Substitutions in a nanobody against a DUF4468 domain-containing protein

The target is a DUF4468 domain-containing protein from a Marinimicrobia bacterium.

Target sequence: MRLIFILIFNSTVFLCAQGKWYLGNLKGVDELSIHIEIDSLQDKLWANRIMNYVELSLGQTKIRIDKEIPIPRLAVEIFIIDNNIDEVSSFMINYCLYNYALPDREYIKSVEDTLITKKFRIHKVYEKEILGQSTSASLHLDIEEAIIEHTSNFVEQWFRDNPFKQF

Starting nanobody, numbered sequentially along the chain: QVQLQESGGGLVQPGGSLRLSCAASGTDIRLHDMGWYRQAPGKERELVASIFFTGNTVYAESVEGRFTISRDNVKNTLYLQMNSLKPEDTAMYYCRDEWTESWGQGTQVTVSS

Folding the sequences together gives this model.
Amino acid sequence: MRLIFILIFNSTVFLCAQGKWYLGNLKGVDELSIHIEIDSLQDKLWANRIMNYVELSLGQTKIRIDKEIPIPRLAVEIFIIDNNIDEVSSFMINYCLYNYALPDREYIKSVEDTLITKKFRIHKVYEKEILGQSTSASLHLDIEEAIIEHTSNFVEQWFRDNPFKQF
Amino acid sequence: QVQLQESGGGLVQPGGSLRLSCAASGTDIRLHDMGWYRQAPGKERELVASIFFTGNTVYAESVEGRFTISRDNVKNTLYLQMNSLKPEDTAMYYCRDEWTESWGQGTQVTVSS
């Protein structure tokens, strides 16, 4: 008997993508920045390569990639767990779009009396999780392919949510 | 204009603890990846801990388990809790906003008997 450690990162329960009344969660996303987060401090070249793949895939859309805005932000969070047994690594990728909650007009009118704009909540309005295992030799390629596939899925939903921007 | 002001450094005996603060103004650090760096005399500045805007954290191996990075979004302040301090932790500690690429002036931490 072997102890199989299944590391399941639970998604935080969010209101996005729940049932029909959450359709269009990418509607009006005309610009975004891209953030690649790897649970290692030393993989900047790989993060840049992943960034480039995501940018190329988004090129099918009219979304403007703006590196100077913090929100909306498309975040690709990569977690790698080395088993150190049989040279197999487990990975989890969290593919998320973060955006502000739109404030009520009445809350906006009260901004001068309080610092309410500093209390904007950031929400995950799109989230997909990917779990996988790879050998050390194929780990980066497998993660890159998963990210490219999920960016294609993001693009498909963006077109569904923005049908009039295809013209 | 972004300003980062560190505080909380000082002289401490080995095994002691310190909590560093980095008060930010001119920016909302809730939206940014933030980091603590340190530089010992004659050494290159090295990253000690990062906190991503998502809340995920990463630590240098030399401090993992002993140091904790956190932030208070209401006070717009980044923290580094340093426990079980060792003489090799002696350095000038700097706060950095990774989005704006801004640095603080630093706060000295000295660990000696």

Every structure and binding effect described here is a prediction, and nothing has been measured.

1. We begin with R30F in the nanobody's CDR1 and V58Y in its CDR2, and the mutant ranks lower than the starting design. Both substitutions bring in aromatic rings, but neither design can be placed reliably on the target, so contacts cannot tell us why. The starting design remains the running best.

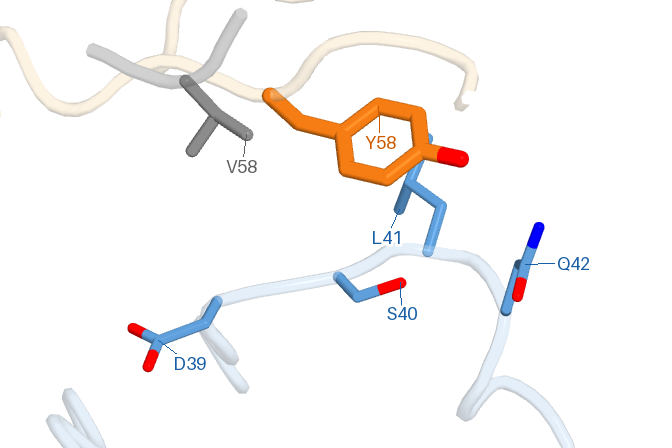
V58Y is shown with the old side chain in gray, the new one in orange, and target residues Asp39, Ser40, Leu41 and Gln42 in blue. The close-ups each come from a single predicted structure, whose polar contacts are dashed; only those that persist from model to model count as bonds in the text.

2. Next we pair L31P in CDR1 with F53Y in CDR2, and the predicted effect is negative. Proline restricts the backbone and tyrosine adds a hydroxyl to the ring. With the binder's placement still uncertain, we cannot trace the loss to either change.

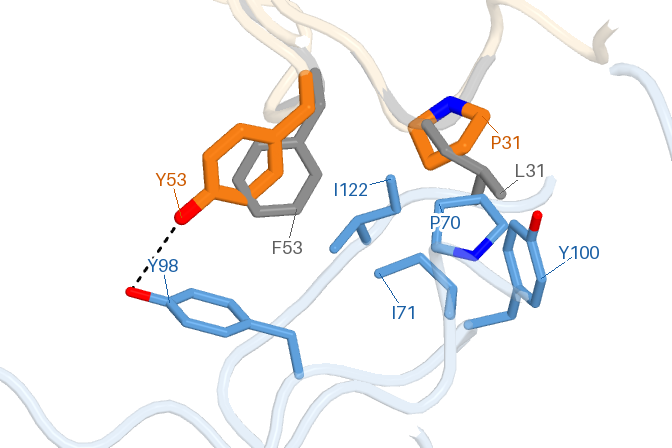
F53Y and L31P appear near target Pro70, Ile71 and Tyr98, with the old binder laid onto the new pose.

3. With F52Y and N56R, both in CDR2, the modelled interface improves greatly. The binder now settles into a definite position. Its Tyr52 rests against target Glu37 and hydrogen-bonds to the backbone of Ile38, presumably through the hydroxyl that phenylalanine lacks. Its Arg56 lies along target Glu37, Ile38 and Phe79, forms a salt bridge with Asp39, and hydrogen-bonds to the backbone of Ile78. A long, positive side chain seems well suited to this acidic patch, though this mutant alone cannot divide the credit. Both substitutions enter the running best.

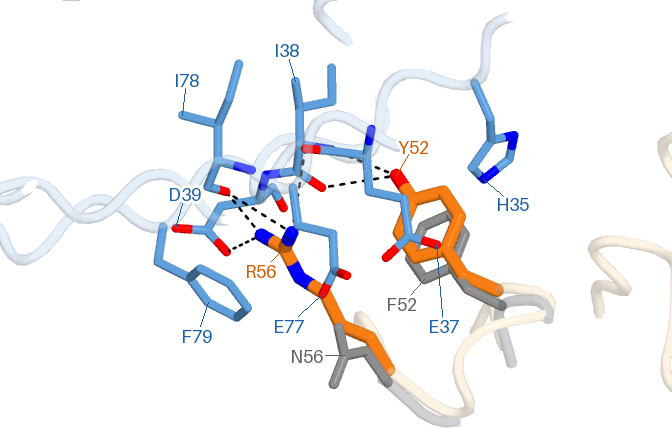
N56R and F52Y are shown with target Glu37, Ile38, Asp39, Ile78 and Phe79.

4. Now we combine R30E in CDR1 with W99Q in CDR3, and the mutant ranks higher. The binder's Arg30 only grazes target Ile122, and Glu30 makes no lasting contact. In CDR3, Trp99 leans on target Ile69, Pro70 and Arg73, whereas Gln99 stays against Pro70 and hydrogen-bonds to the backbone of Lys67 and Ile69. A slimmer, polar side chain may fit this target loop better.

Nearby, binder Asp33 gains a salt bridge with target Arg73 and is no longer close to the like charge of Glu37. Binder His32 meets target Pro70, Phe53 trades target His35 for Ile71, and Leu31 gives up a backbone hydrogen bond to target Arg73. The gain belongs to the pair, and we carry both forward.

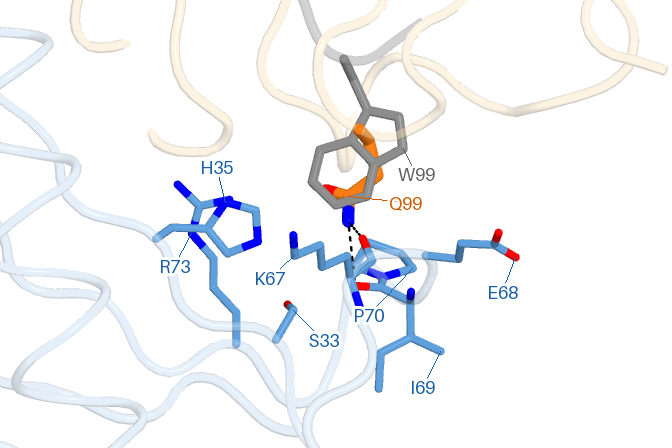
W99Q is shown beside target Lys67, Ile69, Pro70 and Arg73.

5. When we make Y52G and F53V in CDR2, the modelled interface deteriorates sharply. In the running best, Tyr52 engages target Glu37 and Ile38, while Phe53 nestles against target Ile71, Arg73 and Tyr98. Without the two rings, the binder has no dependable placement. Glycine and valine probably leave too much space unfilled, although we cannot separate their effects.

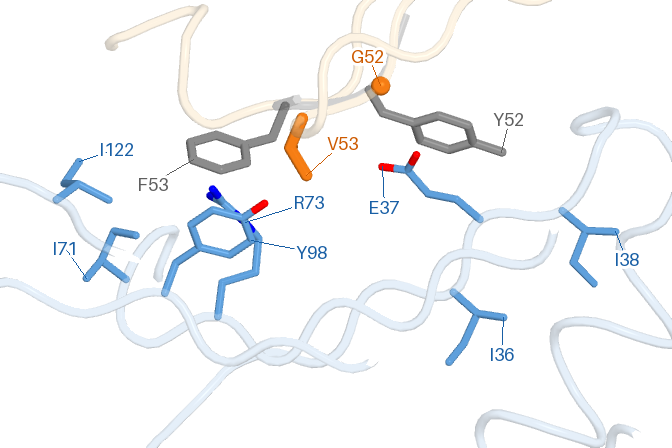
F53V and Y52G are shown among target Glu37, Ile38, Ile71, Arg73 and Tyr98.

6. L31A in CDR1 and Y59F in CDR2 leave the ranking about the same. Like the leucine it replaces, Ala31 touches target Pro70, and it also meets Ile71. Either ring at binder position 59 only brushes target Leu41. Elsewhere, binder Thr54 gains packing with target Glu37 and Tyr98, while Phe53 loses target Ile71 and Arg56 loses its salt bridge to target Glu37 and its hydrogen bond to Ile38. These shifts may cancel out, and we keep the running best.

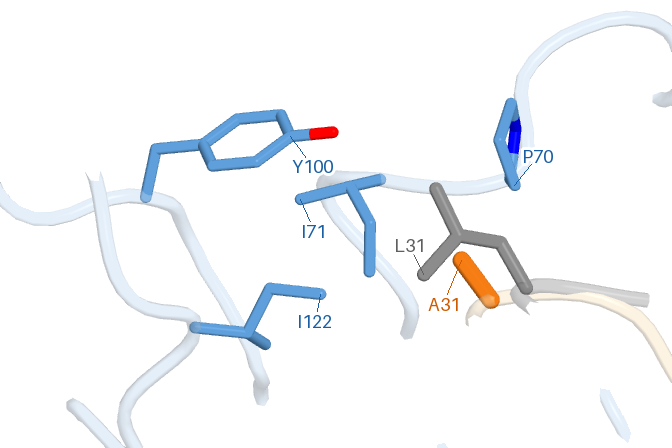
L31A is shown next to target Pro70, Ile71, Tyr100 and Ile122.

7. The next mutant carries H32W in CDR1 and T54H in CDR2, and it ranks far lower. Beforehand, binder His32 sits against target Pro70 and Thr54 hydrogen-bonds to target Glu37. Afterward, the complex has no reliable arrangement. Both replacements are bulkier, so crowding is a plausible cause, at either position or both.

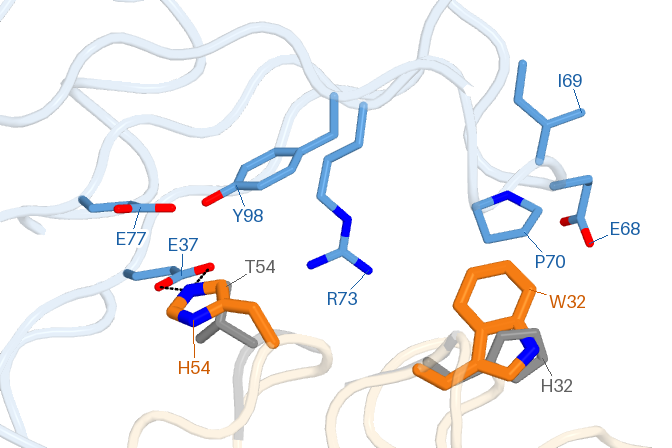
T54H and H32W appear with target Glu37, Pro70, Arg73 and Glu77.

8. We try Q99D alone in CDR3, and the predicted effect is roughly neutral. The glutamine's hydrogen bonds to the backbone of target Lys67 and Ile69, and its contact with Pro70, give way to a salt bridge with target Arg73. Among other shifts, binder Leu31 regains its backbone bond to that arginine, but His32 leaves target Pro70 and Asp33 again approaches the like charge of target Glu37. Position 99 apparently has comparable polar options, and Gln99 stays.

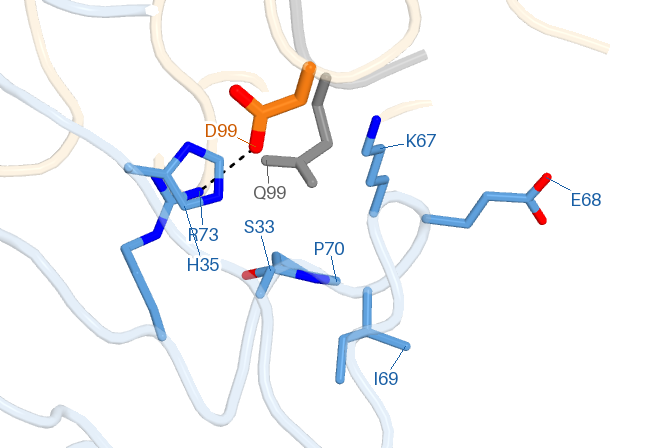
Q99D is shown with target Lys67, Ile69, Pro70 and Arg73.

9. R56N returns one CDR2 residue to its starting identity, and the predicted effect is strongly negative. In the running best, Arg56 forms salt bridges with target Glu37 and Asp39 and hydrogen-bonds to the backbone of Glu37, Ile38 and Ile78. Asn56 still touches target Phe79 and hydrogen-bonds to Glu37 and Glu77, but the salt bridges and backbone bonds are gone. This single substitution shows that the arginine itself matters, probably for both its charge and its reach.

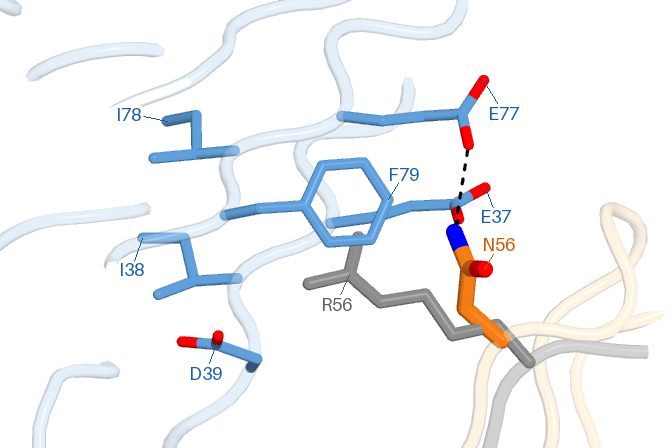
R56N is shown among target Glu37, Asp39, Glu77, Ile78 and Phe79.

10. With V58P in CDR2, the modelled interface improves. Proline lies against target Ser40 and Leu41 just as valine does, so the explanation seems to involve its neighbors. Binder Tyr59 gains a backbone-to-backbone hydrogen bond with target Leu41, Glu61 settles against target Gln42, and Thr54 against target Glu37, although Arg56 loses its bond to the backbone of target Ile38. Proline may hold this stretch in a shape that matches the target loop. This mutant becomes the running best.

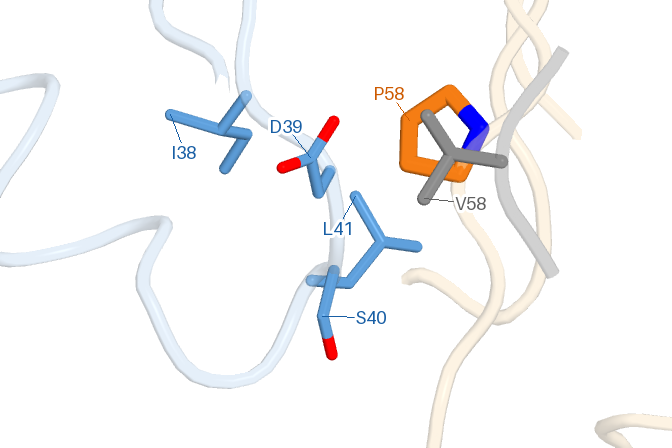
V58P is shown alongside target Ile38, Asp39, Ser40 and Leu41.

11. Combining Y52E and T54N in CDR2 gives a mutant that ranks much lower. The binder's Tyr52 and Thr54 both press against target Glu37, with hydrogen bonds to the Ile38 backbone and to Glu37 respectively. The mutant has no trustworthy position on the target. A glutamate beside Glu37 could be repelled, but the lost ring or the new asparagine could also contribute.

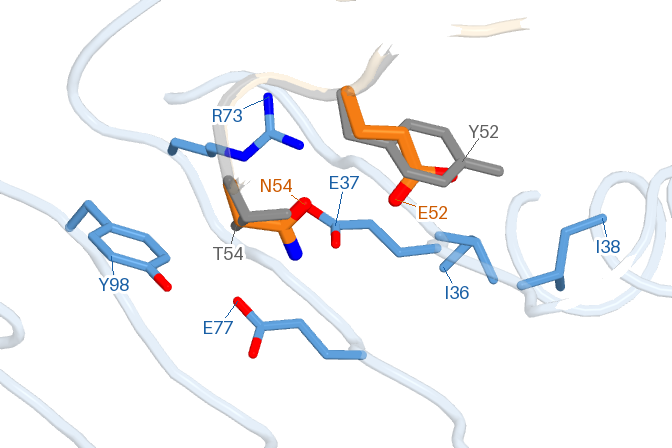
Y52E and T54N appear near target Glu37, Ile38 and Glu77, with the mutant laid onto the earlier design's pose.

12. For F53E, alone in CDR2, the modelled interface deteriorates severely. The binder's phenyl ring fits against target Ile71, Arg73 and Tyr98, and with glutamate there the whole placement becomes uncertain. You might expect an acid to pair with Arg73, but this site seems to need a broad nonpolar surface more than an opposite charge.

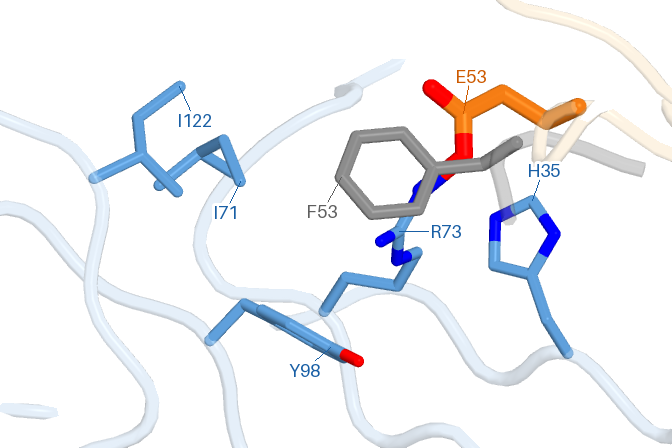
F53E is shown with target His35, Ile71, Arg73, Tyr98 and Ile122.

13. We now make Y59F by itself in CDR2, and the ranking is essentially unchanged. Binder residue 59 hydrogen-bonds to target Leu41 from backbone to backbone, and phenylalanine preserves that link, so the hydroxyl appears dispensable. Binder Glu61 loses a hydrogen bond to target Gln42 at no clear cost. The running best keeps Tyr59.

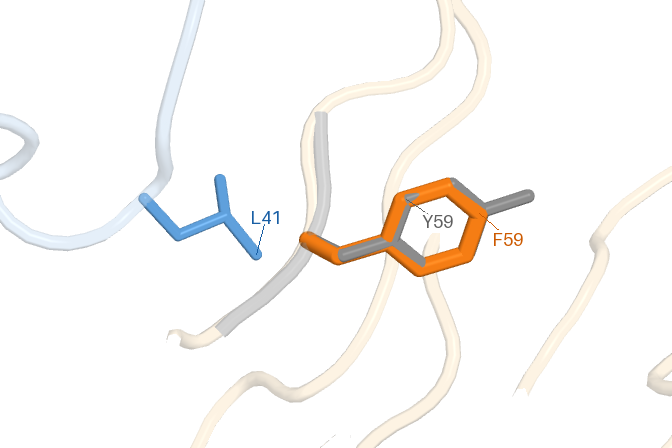
Y59F is shown beside target Leu41.

14. For R56L with Y59H, both in CDR2, the predicted effect is large and negative. Leu56 covers target Glu37, Ile38, Asp39 and Phe79, but offers none of arginine's salt bridges or side-chain hydrogen bonds. His59 only skims target Leu41, without the backbone link, and binder Tyr52 loses its bond to target Ile38. Putting a nonpolar group against acids is a likely penalty, and the R56N mutant also points to the missing arginine, though histidine may share the blame.

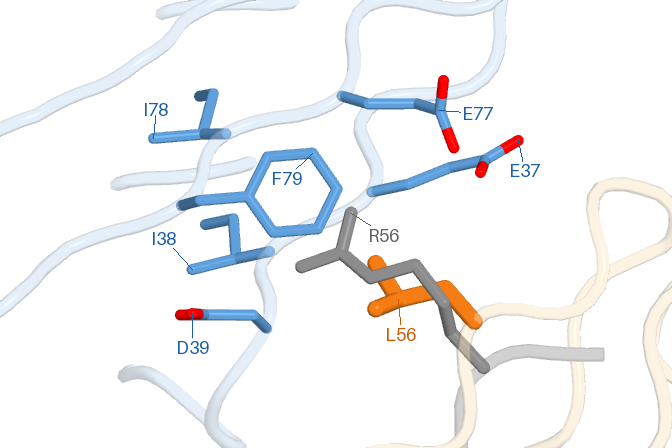
R56L is shown among target Glu37, Ile38, Asp39 and Phe79.

15. Next come Y52I and Y59D in CDR2, and this mutant ranks far below the running best. The binder no longer has a well-defined placement. Isoleucine cannot reproduce the side-chain hydrogen bond from Tyr52 to target Ile38, and aspartate puts a charge where Tyr59 pairs with the backbone of target Leu41. The result fits an important role for Tyr52, but again does not isolate it.

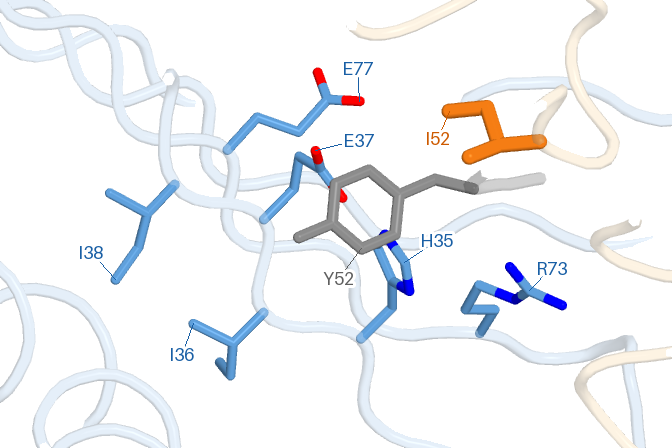
Y52I is shown near target His35, Ile36, Glu37 and Ile38.

16. With L31V in CDR1 and S50L in CDR2, the modelled interface holds about level. Val31 keeps the leucine's contact with target Pro70 but loses Ile122, while Leu50 rests on target Leu41, which serine hardly reaches. Binder Gln99 gains a hydrogen bond to target His35, and Glu61 loses one to target Gln42. The exchanges seem to balance, and neither substitution is kept.

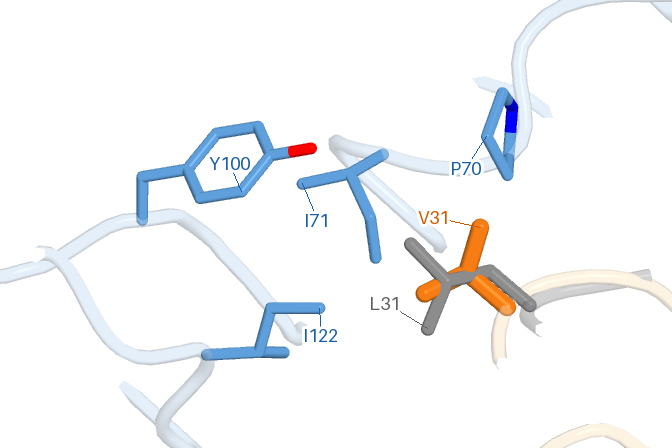
L31V is shown with target Pro70, Ile71, Tyr100 and Ile122.

The best design overall is mutant 10, which carries R30E, F52Y, N56R, V58P and W99Q. It ranks far higher than the start, and its interface is predicted with confidence.

Final sequence: QVQLQESGGGLVQPGGSLRLSCAASGTDIELHDMGWYRQAPGKERELVASIYFTGRTPYAESVEGRFTISRDNVKNTLYLQMNSLKPEDTAMYYCRDEQTESWGQGTQVTVSS

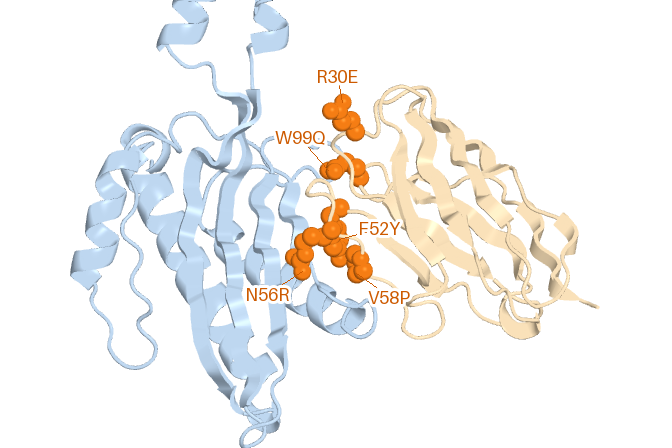
The whole final complex is shown with the target in pale blue, the binder in pale orange, and the side chains changed by R30E, F52Y, N56R, V58P and W99Q as orange spheres.

So what does this target want from a binder? The predictions favor an interface centered on CDR2, with the clearest evidence at binder positions 56 and 53. At 56 they favor arginine, which reaches target Glu37, Asp39 and the nearby backbone. At 53 they favor phenylalanine against target Ile71, Arg73 and Tyr98. Proline at 58 also helps, apparently by supporting backbone pairing with target Leu41. Tyrosine at 52 and a compact threonine at 54 look well matched to target Glu37 and its surroundings, although neither position is ever changed alone.

On the target's Lys67 to Arg73 stretch, the predictions favor a polar residue at binder position 99, with glutamine and aspartate about equal, though the gain over tryptophan comes jointly with R30E. Binder His32 and Asp33 add contacts to target Pro70 and Arg73. There seems to be room for smaller nonpolar residues at binder position 31, leucine at 50 and phenylalanine at 59. The changes to avoid, as modelled, are shorter neutral residues at 56 and an acid at 53, and, on the evidence of paired substitutions, removing the ring at 52 or adding bulk at 32 and 54.